Minibinder mutations against an archaeal ArsR family regulator

An arginine on one of the target's helices, salt-bridged to the starting binder, marks this site on an archaeal ArsR family transcriptional regulator. All structures and binding effects described here come from prediction, not from laboratory measurement.

Target sequence: MRKVRRSSQAETRRLLRLLQLRHSSLPADTTRKKHGLREGSKLLDQNMRKAETYFFKALSDETRLKILELLKDQEELSVSELCNQIEKEQATVSHHLACLRNCGLVSTRREGKNVIYSLNCEDRIKTILELAEGHVRNAVEDILRCEVVR

Starting minibinder, 69 residues: DDSFDWALFFLELDELFEEFVEGRISPREALRRMERLMREFARNARDFEFAEETARFMRERYEFIRSLQ

This is the structural model for those sequences.
């Protein structure tokens, strides 16, 4: 007799429903029950700010920002090319790339045994990065002195 | 020749979960593949800066898959 741990299972299923992992690659069923649709829509609304927080957390790292800058300027890079330009261990760079991929900032394709990375939704992500740079350029010293963010 | 391919490891970890969520592999098969990846991780993560974070991430996915078996 198998027993499912309720709290862990419920939390994981809730997170997946809210992040829509089960539906990311399939078209939605056009036939929806009224009650099911209402519950799904409410859960999505409650978690939009959380998802936005995760997105900005993915951007909040110097190594990840450098990776994104390199991909913005050079379009496509393998892990070894990124490691060479960042001067960090492959394990560390690969971990950061996985974080960026899971947050929708980069995409991958296989080329033989190599994994090739590029910006996901290139125009959108590039615009976000350029707007952030423009803002920071006007206030670098004030931002670096900001004790609130450490 | 003995460098562990971390890029492939993380990609395989992501692809496994995508296949499971999309219903292309069973929970039992997903758990067997997860267990293989966890053993490979354990052998190679001795000095890896994010080892604890990665192990926690893998454990959470493993427990999720197990709950659906």
């Amino acid at each position: 007799m198998r027993k499912v741990r309720r709290s862990s299972q419920a939390e994981t299923r809730r997170l997946l429903r809210l992040l829509q992992l089960r539906h990311s690659s399939l078209p939605a069923d056009t036939t929806r029950k009224k009650h099911g649709l209402r519950e799904g829509s409410k859960l999505l609304d409650q978690n939009m700010r959380k998802a936005e927080t995760y997105f900005f957390k993915a951007l909040s790292d110097e190594t990840r920002l450098k990776i994104l800058e390199l991909l913005k300027d050079q379009e496509e890079l393998s892990v070894s090319e990124l490691c060479n330009q960042i001067e960090k261990e492959q394990a560390t760079v690969s971990h950061h790339l996985a974080c960026l991929r899971n947050c929708g900032l980069v995409s991958t394709r296989r080329e033989g045994k190599n994994v090739i990375y590029s910006l996901n939704c290139e125009d959108r992500i590039k615009t976000i990065l350029e707007l952030a740079e423009g803002h920071v350029r006007n206030a670098v010293e004030d931002i670096l002195r900001c004790e609130v963010v450490r | 020749d003995d460098s562990f391919d971390w890029a492939l490891f993380f990609l395989e970890l992501d692809e496994l979960f995508e296949e499971f969520v999309e219903g292309r592999i069973s929970p039992r098969e997903a758990l067997r593949r997860m267990e293989r990846l966890m053993r490979e991780f354990a052998r190679n993560a001795r000095d890896f800066e994010f080892a604890e974070e990665t192990a926690r991430f893998m454990r959470e996915r493993y427990e999720f898959i197990r709950s659906l078996q």

That arginine is target R101. The binder's first helix lies along target Q90 to N102 and reaches the strand residues R110 and V115, while a binder loop rests near target H95. Mutations always refer to the binder, and the starting design is the first running best.

Trial 1. D5L, F10M and E18K alter a loop aspartate grazing target Q90, a first-helix ring against target S94, H95 and A98, and a glutamate paired with target R101. Predicted association is strongly disfavored relative to the running best. No reliable pose emerges. Lysine facing arginine probably turns attraction into repulsion, though the other mutations may contribute.

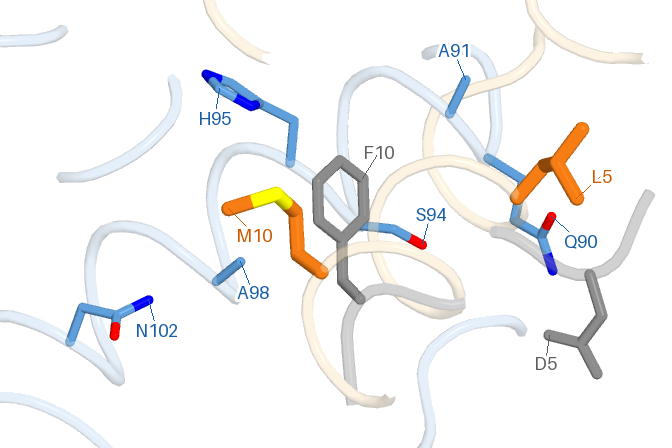
F10M and D5L, overlaid on the earlier pose near target Q90, S94, H95 and A98, with old side chains gray, new ones orange and target residues blue. The close-ups each come from a single predicted structure, whose polar contacts are dashed; the text counts only contacts that most of the models share.

Trial 2. F17I, F48L and F50L replace aromatic rings with aliphatic side chains. Helical F17 touches target L16; in the loop, F48 covers target A91 and H95, and F50 covers target H95 and H96. Judged against the running best, the modelled hold is far looser. The complex has no trustworthy arrangement. Leucines may cover the histidines less well than flat rings do.

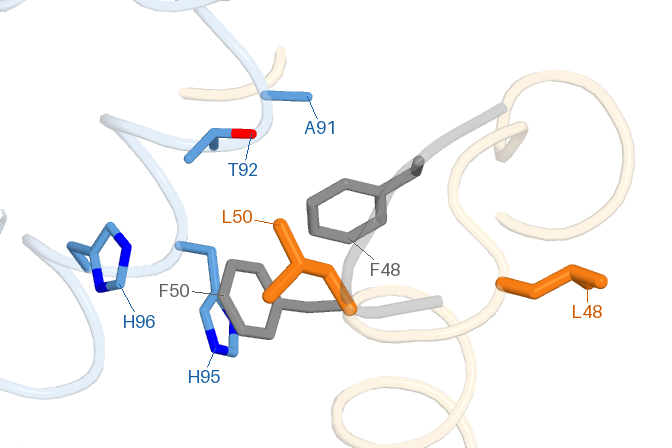
F50L and F48L on the earlier pose, near target A91, H95 and H96.

Trial 3. D5S, L11R and L68F change the aspartate near target Q90, the leucine against target R110 and V115, and a third-helix residue without steady contact. Checked in silico, this looks like a major downgrade. The binder cannot be placed with confidence. L11R is a plausible cause, since it brings positive charge up to target R110.

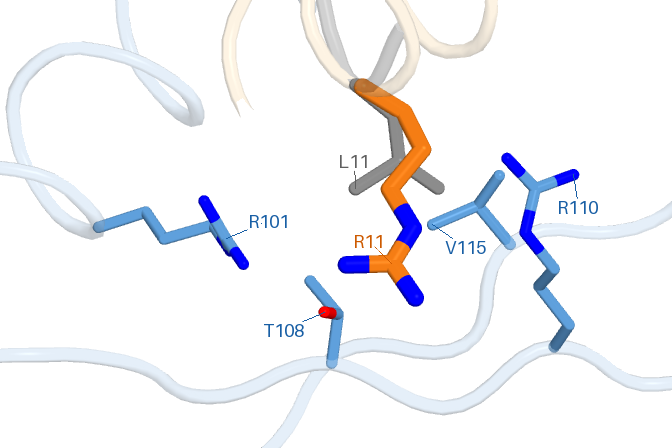
L11R on the earlier pose, among target R101, T108, R110 and V115.

Trial 4. F10L, D14H and F17Y alter the ring beside target H95, the aspartate bonded to target R101 and N102, and the ring on target L16. The predicted verdict: strongly destabilizing for binding. No dependable pose results. Histidine lacks the negative charge that suits the arginine, but its effect is not separated from the ring changes.

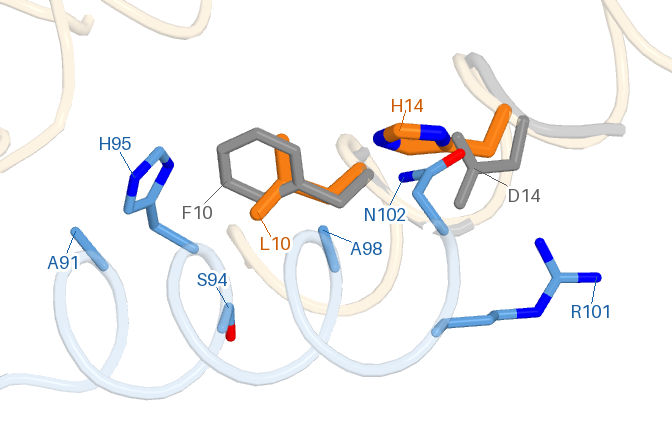
F10L and D14H on the earlier pose, along target S94, H95, A98, R101 and N102.

Trial 5. F10Y adds a hydroxyl to the ring lying on target S94, H95 and A98. Predicted association is favored over the running best, and Y10 is carried forward. The ring keeps its partners as the pose shifts. Binder L11 now reaches target R101, binder F50 reaches target T92, and binder E53 hydrogen-bonds to target H95, while binder F64 leaves target L16. No hydrogen bond appears for the hydroxyl itself, so the benefit may come from reseating the binder.

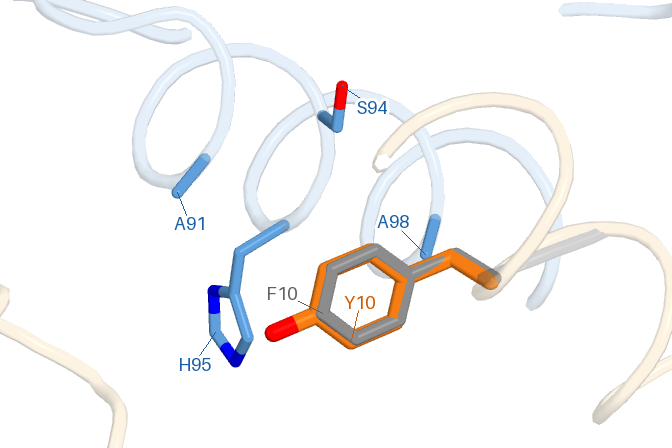
F10Y by target A91, S94, H95 and A98, with the old binder laid onto the new pose.

Trial 6. D5E, F48V and F50N change loop residues. D5 brushes target Q90 and K113, F48 rests on target A91, and F50 spans target T92, H95 and H96. The modelled hold is looser than that of the running best. In a different pose, E5 forms a salt bridge with target K50 and hydrogen bonds with target Y54 and the R32 backbone. Binder V48 has no steady partner, and N50 only skims target S94 and Y117. The new polar contacts apparently do not repay the lost ring packing.

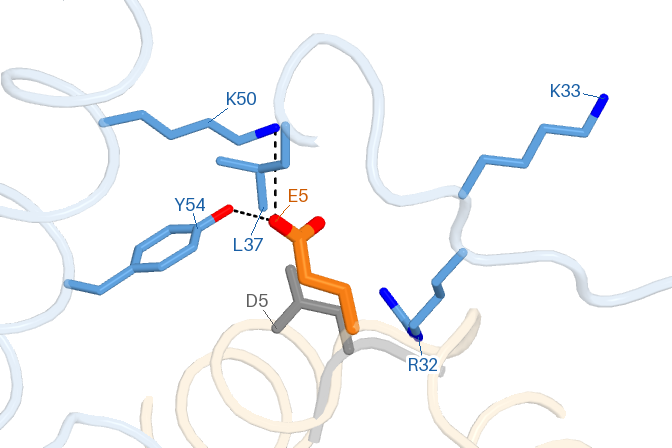
D5E near target R32, K50 and Y54, with the old binder laid onto the new pose.

Trial 7. E15Y replaces the salt-bridge partner of target R110. With it come R56N and R61N in the third helix, where R56 has no steady contact and R61 grazes target N102. In silico, this looks like a steep downgrade. Y15 only skims target R101, T108 and R110, N56 remains free, and N61 brushes target L19. Binder V21 gains target L16, but binder E18 and E53 lose their bonds to target R101 and H95. The thinner polar network likely explains the drop.

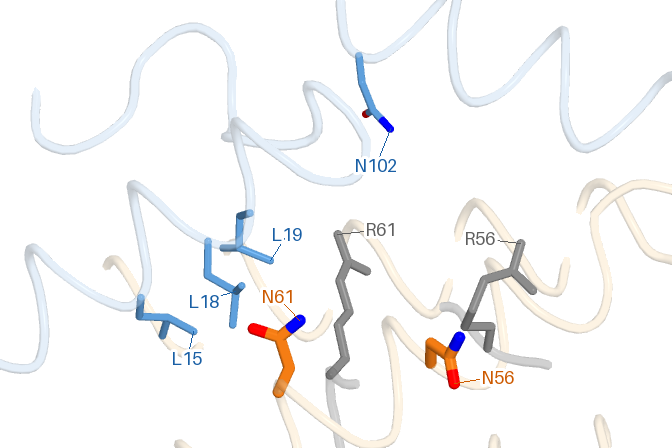
R61N and R56N, with target L15, L18, L19 and N102.

Trial 8. V21L and L68Q alter helical positions without steady target contact, and F48N replaces the loop ring on target A91. The predicted verdict: stabilizing for binding, so all three join Y10 in the running best. Binder N48 still sits on target A91, while L21 and Q68 make no lasting contact. The pose shifts, and binder E49 gains a hydrogen bond to target T92. A better-seated loop may be the reason, but no single mutation can take the credit.

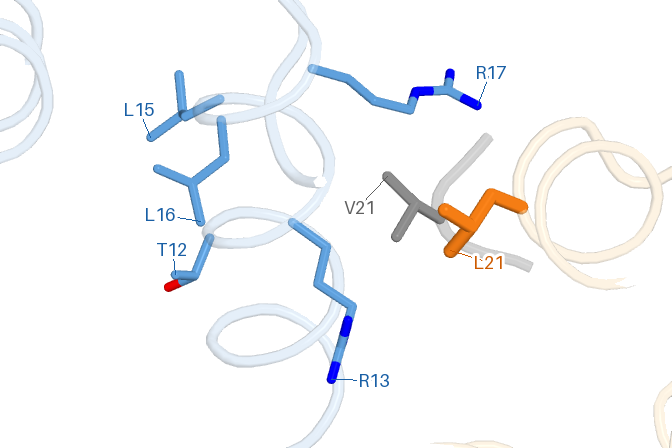
V21L, with target T12, R13, L15, L16 and R17.

Trial 9. F4W enlarges a loop ring that brushes target Q90, while D14P and E18A replace the acids paired with target R101. Predicted association is heavily disfavored relative to the running best. No credible pose is found. The arginine is left without its countercharges, and proline probably disturbs the helix as well.

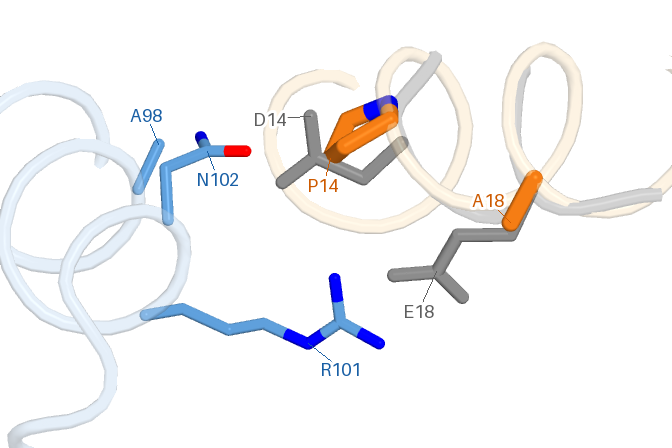
D14P and E18A on the earlier pose, facing target A98, R101 and N102.

Trial 10. D14P, F17L and R61K change the aspartate on target R101 and N102, a ring now without steady contact, and an arginine grazing target H23 and N102. Against the running best, the computed hold is much looser. P14 hardly reaches the aspartate's partners, and K61 has no lasting contact. Binder L17 meets target L21 and binder L11 gains target T108, but this packing seems a poor substitute for the aspartate's bonds.

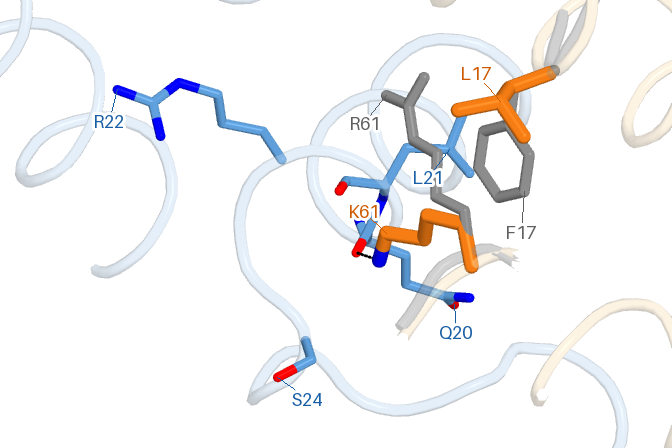
R61K and F17L near target Q20, L21, R22 and S24, with the old binder laid onto the new pose.

Trial 11. D14L, E49Q and F64H alter the same aspartate, the loop glutamate bonded to target T92, and a third-helix ring without steady contact. The in silico check indicates a large downgrade. L14 nestles against target A98, R101 and N102, Q49 keeps the hydrogen bond, and H64 stays free. Binder F50 slips off target H96. Leucine suits a helix, which suggests that position 14 needs polar bonding as well as a good fit.

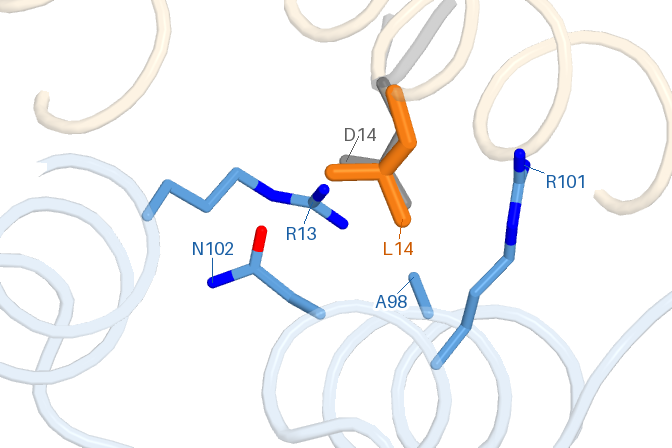
D14L among target R13, A98, R101 and N102.

Trial 12. D14F, E15Q and E53R replace the acids bonded to target R101 and N102, target R110, and target H95, respectively. The predicted verdict: severely destabilizing for binding. The binder finds no convincing placement. Removing this much negative charge and adding an arginine probably mismatches the basic surface.

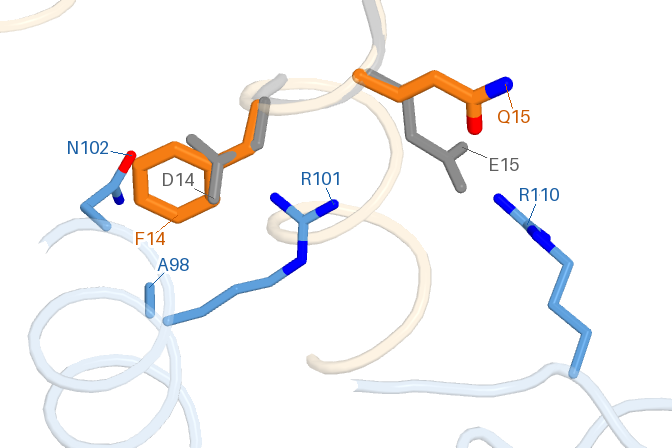
D14F and E15Q on the earlier pose, by target R101, N102 and R110.

Trial 13. Y10F removes the hydroxyl from the ring on target S94, H95 and A98. Predicted association is sharply disfavored relative to the running best. The ring retains its neighbors, but the pose shifts. Binder D14 loses target N102, and binder N48 and E49 lose target A91 and T92, though binder F4 gains a backbone hydrogen bond to target Q90. As in trial 5, the hydroxyl seems to affect how the whole binder sits, by a route the contacts do not reveal.

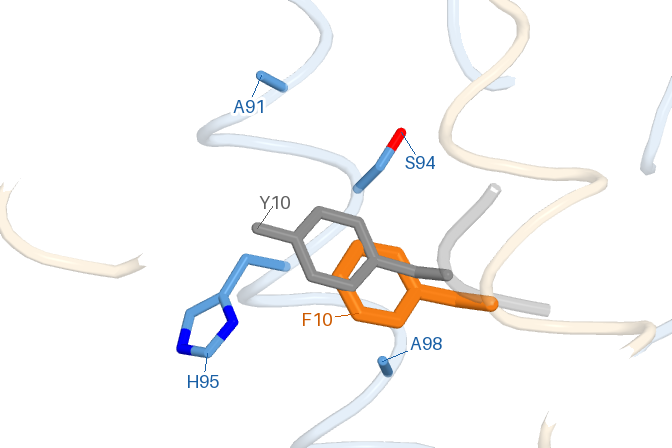
Y10F beside target A91, S94, H95 and A98.

Trial 14. Q69N shortens the binder's terminal residue, which has no steady target contact. The modelled hold is neither appreciably firmer nor looser, and the running best keeps Q69. N69 is equally unengaged, although a pose shift brings binder L21 onto target L18. A conservative change away from the interface probably has little to disturb.

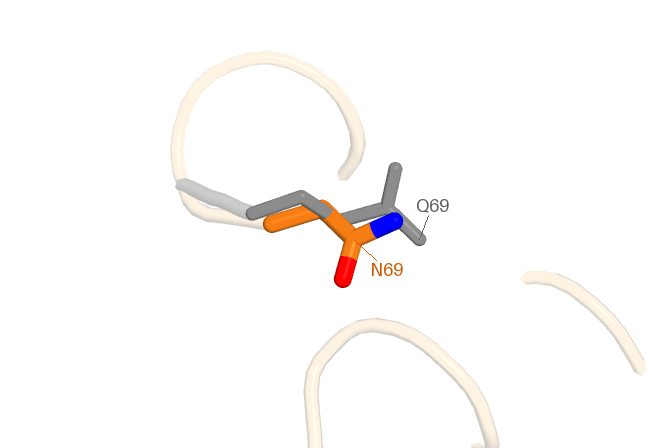
Q69N, with the old binder laid onto the new pose and no target residue close enough to draw.

Trial 15. E15A, E18M and E22K replace first-helix glutamates. E15 pairs with target R110, E18 pairs with target R101, and E22 has no steady partner. In silico, this looks like a substantial downgrade. None of the replacements makes lasting contact, and binder D14 loses its hydrogen bond to target N102. The missing salt bridges are the likeliest cause.

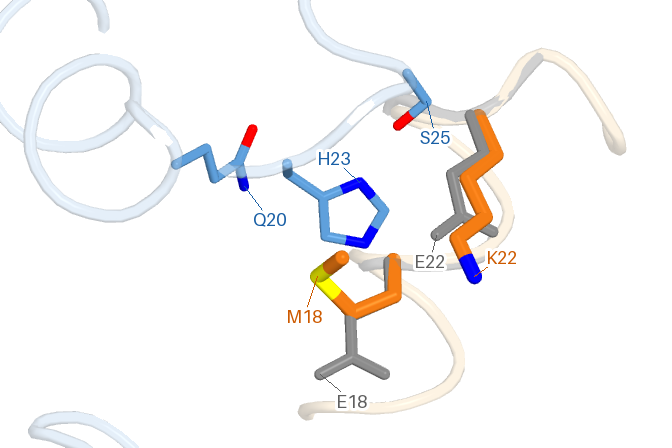
E18M and E22K near target Q20, H23 and S25, with the old binder laid onto the new pose.

Trial 16. Y10N puts a small amide in place of the ring on target S94, H95 and A98. The predicted verdict: strongly destabilizing for binding. N10 hydrogen-bonds to the target S94 backbone and touches target A98, but no longer covers target H95, which binder E53 now packs against. Binder N48 and F50 lose target A91 and H96. Polarity alone apparently cannot replace the ring.

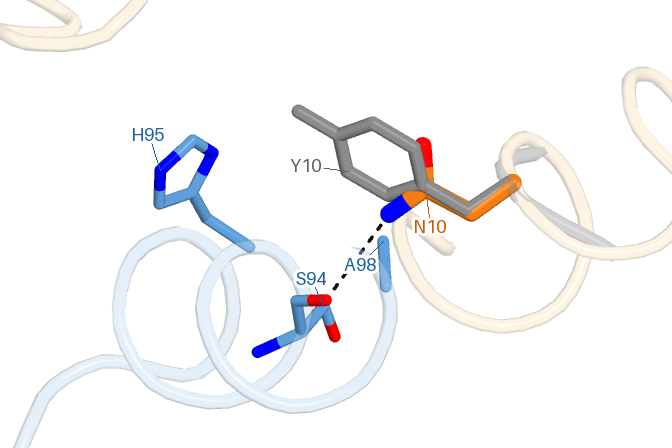
Y10N by target S94, H95 and A98, with the old binder laid onto the new pose.

The overall best is the trial 8 design, carrying F10Y, V21L, F48N and L68Q. It is predicted to bind better than the start, with a confidently modelled interface.

Final sequence: DDSFDWALFYLELDELFEEFLEGRISPREALRRMERLMREFARNARDNEFAEETARFMRERYEFIRSQQ

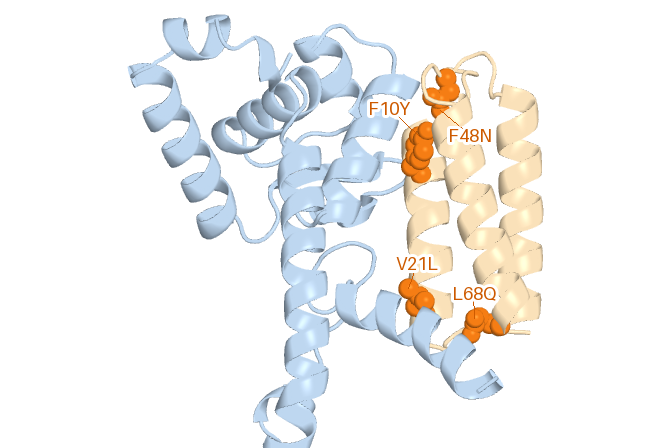
The final complex, with the target pale blue, the binder pale orange and side chains that differ from the start as orange spheres.

For this target, the predictions favor tyrosine at binder position 10, over target S94, H95 and A98. Single mutations support it over both phenylalanine and asparagine. They also favor an acidic first helix, with D14 and E18 facing target R101, D14 also bonding to target N102, and E15 facing target R110. Nonpolar L11 lies between those arginines and against target V115. The evidence for these positions comes from combined mutations.

Binder W6 and A7, never varied, meet target Q90, A91, V79 and S94. The favored loop keeps a ring at position 50 against target T92, H95 and H96, and accepts asparagine at 48. Nearby, binder E49 and E53 hydrogen-bond to target T92 and H95. The predictions argue against positive charge opposite the arginines, proline in the first helix, shrinking the ring at 10 or 50, and trading salt bridges for nonpolar packing.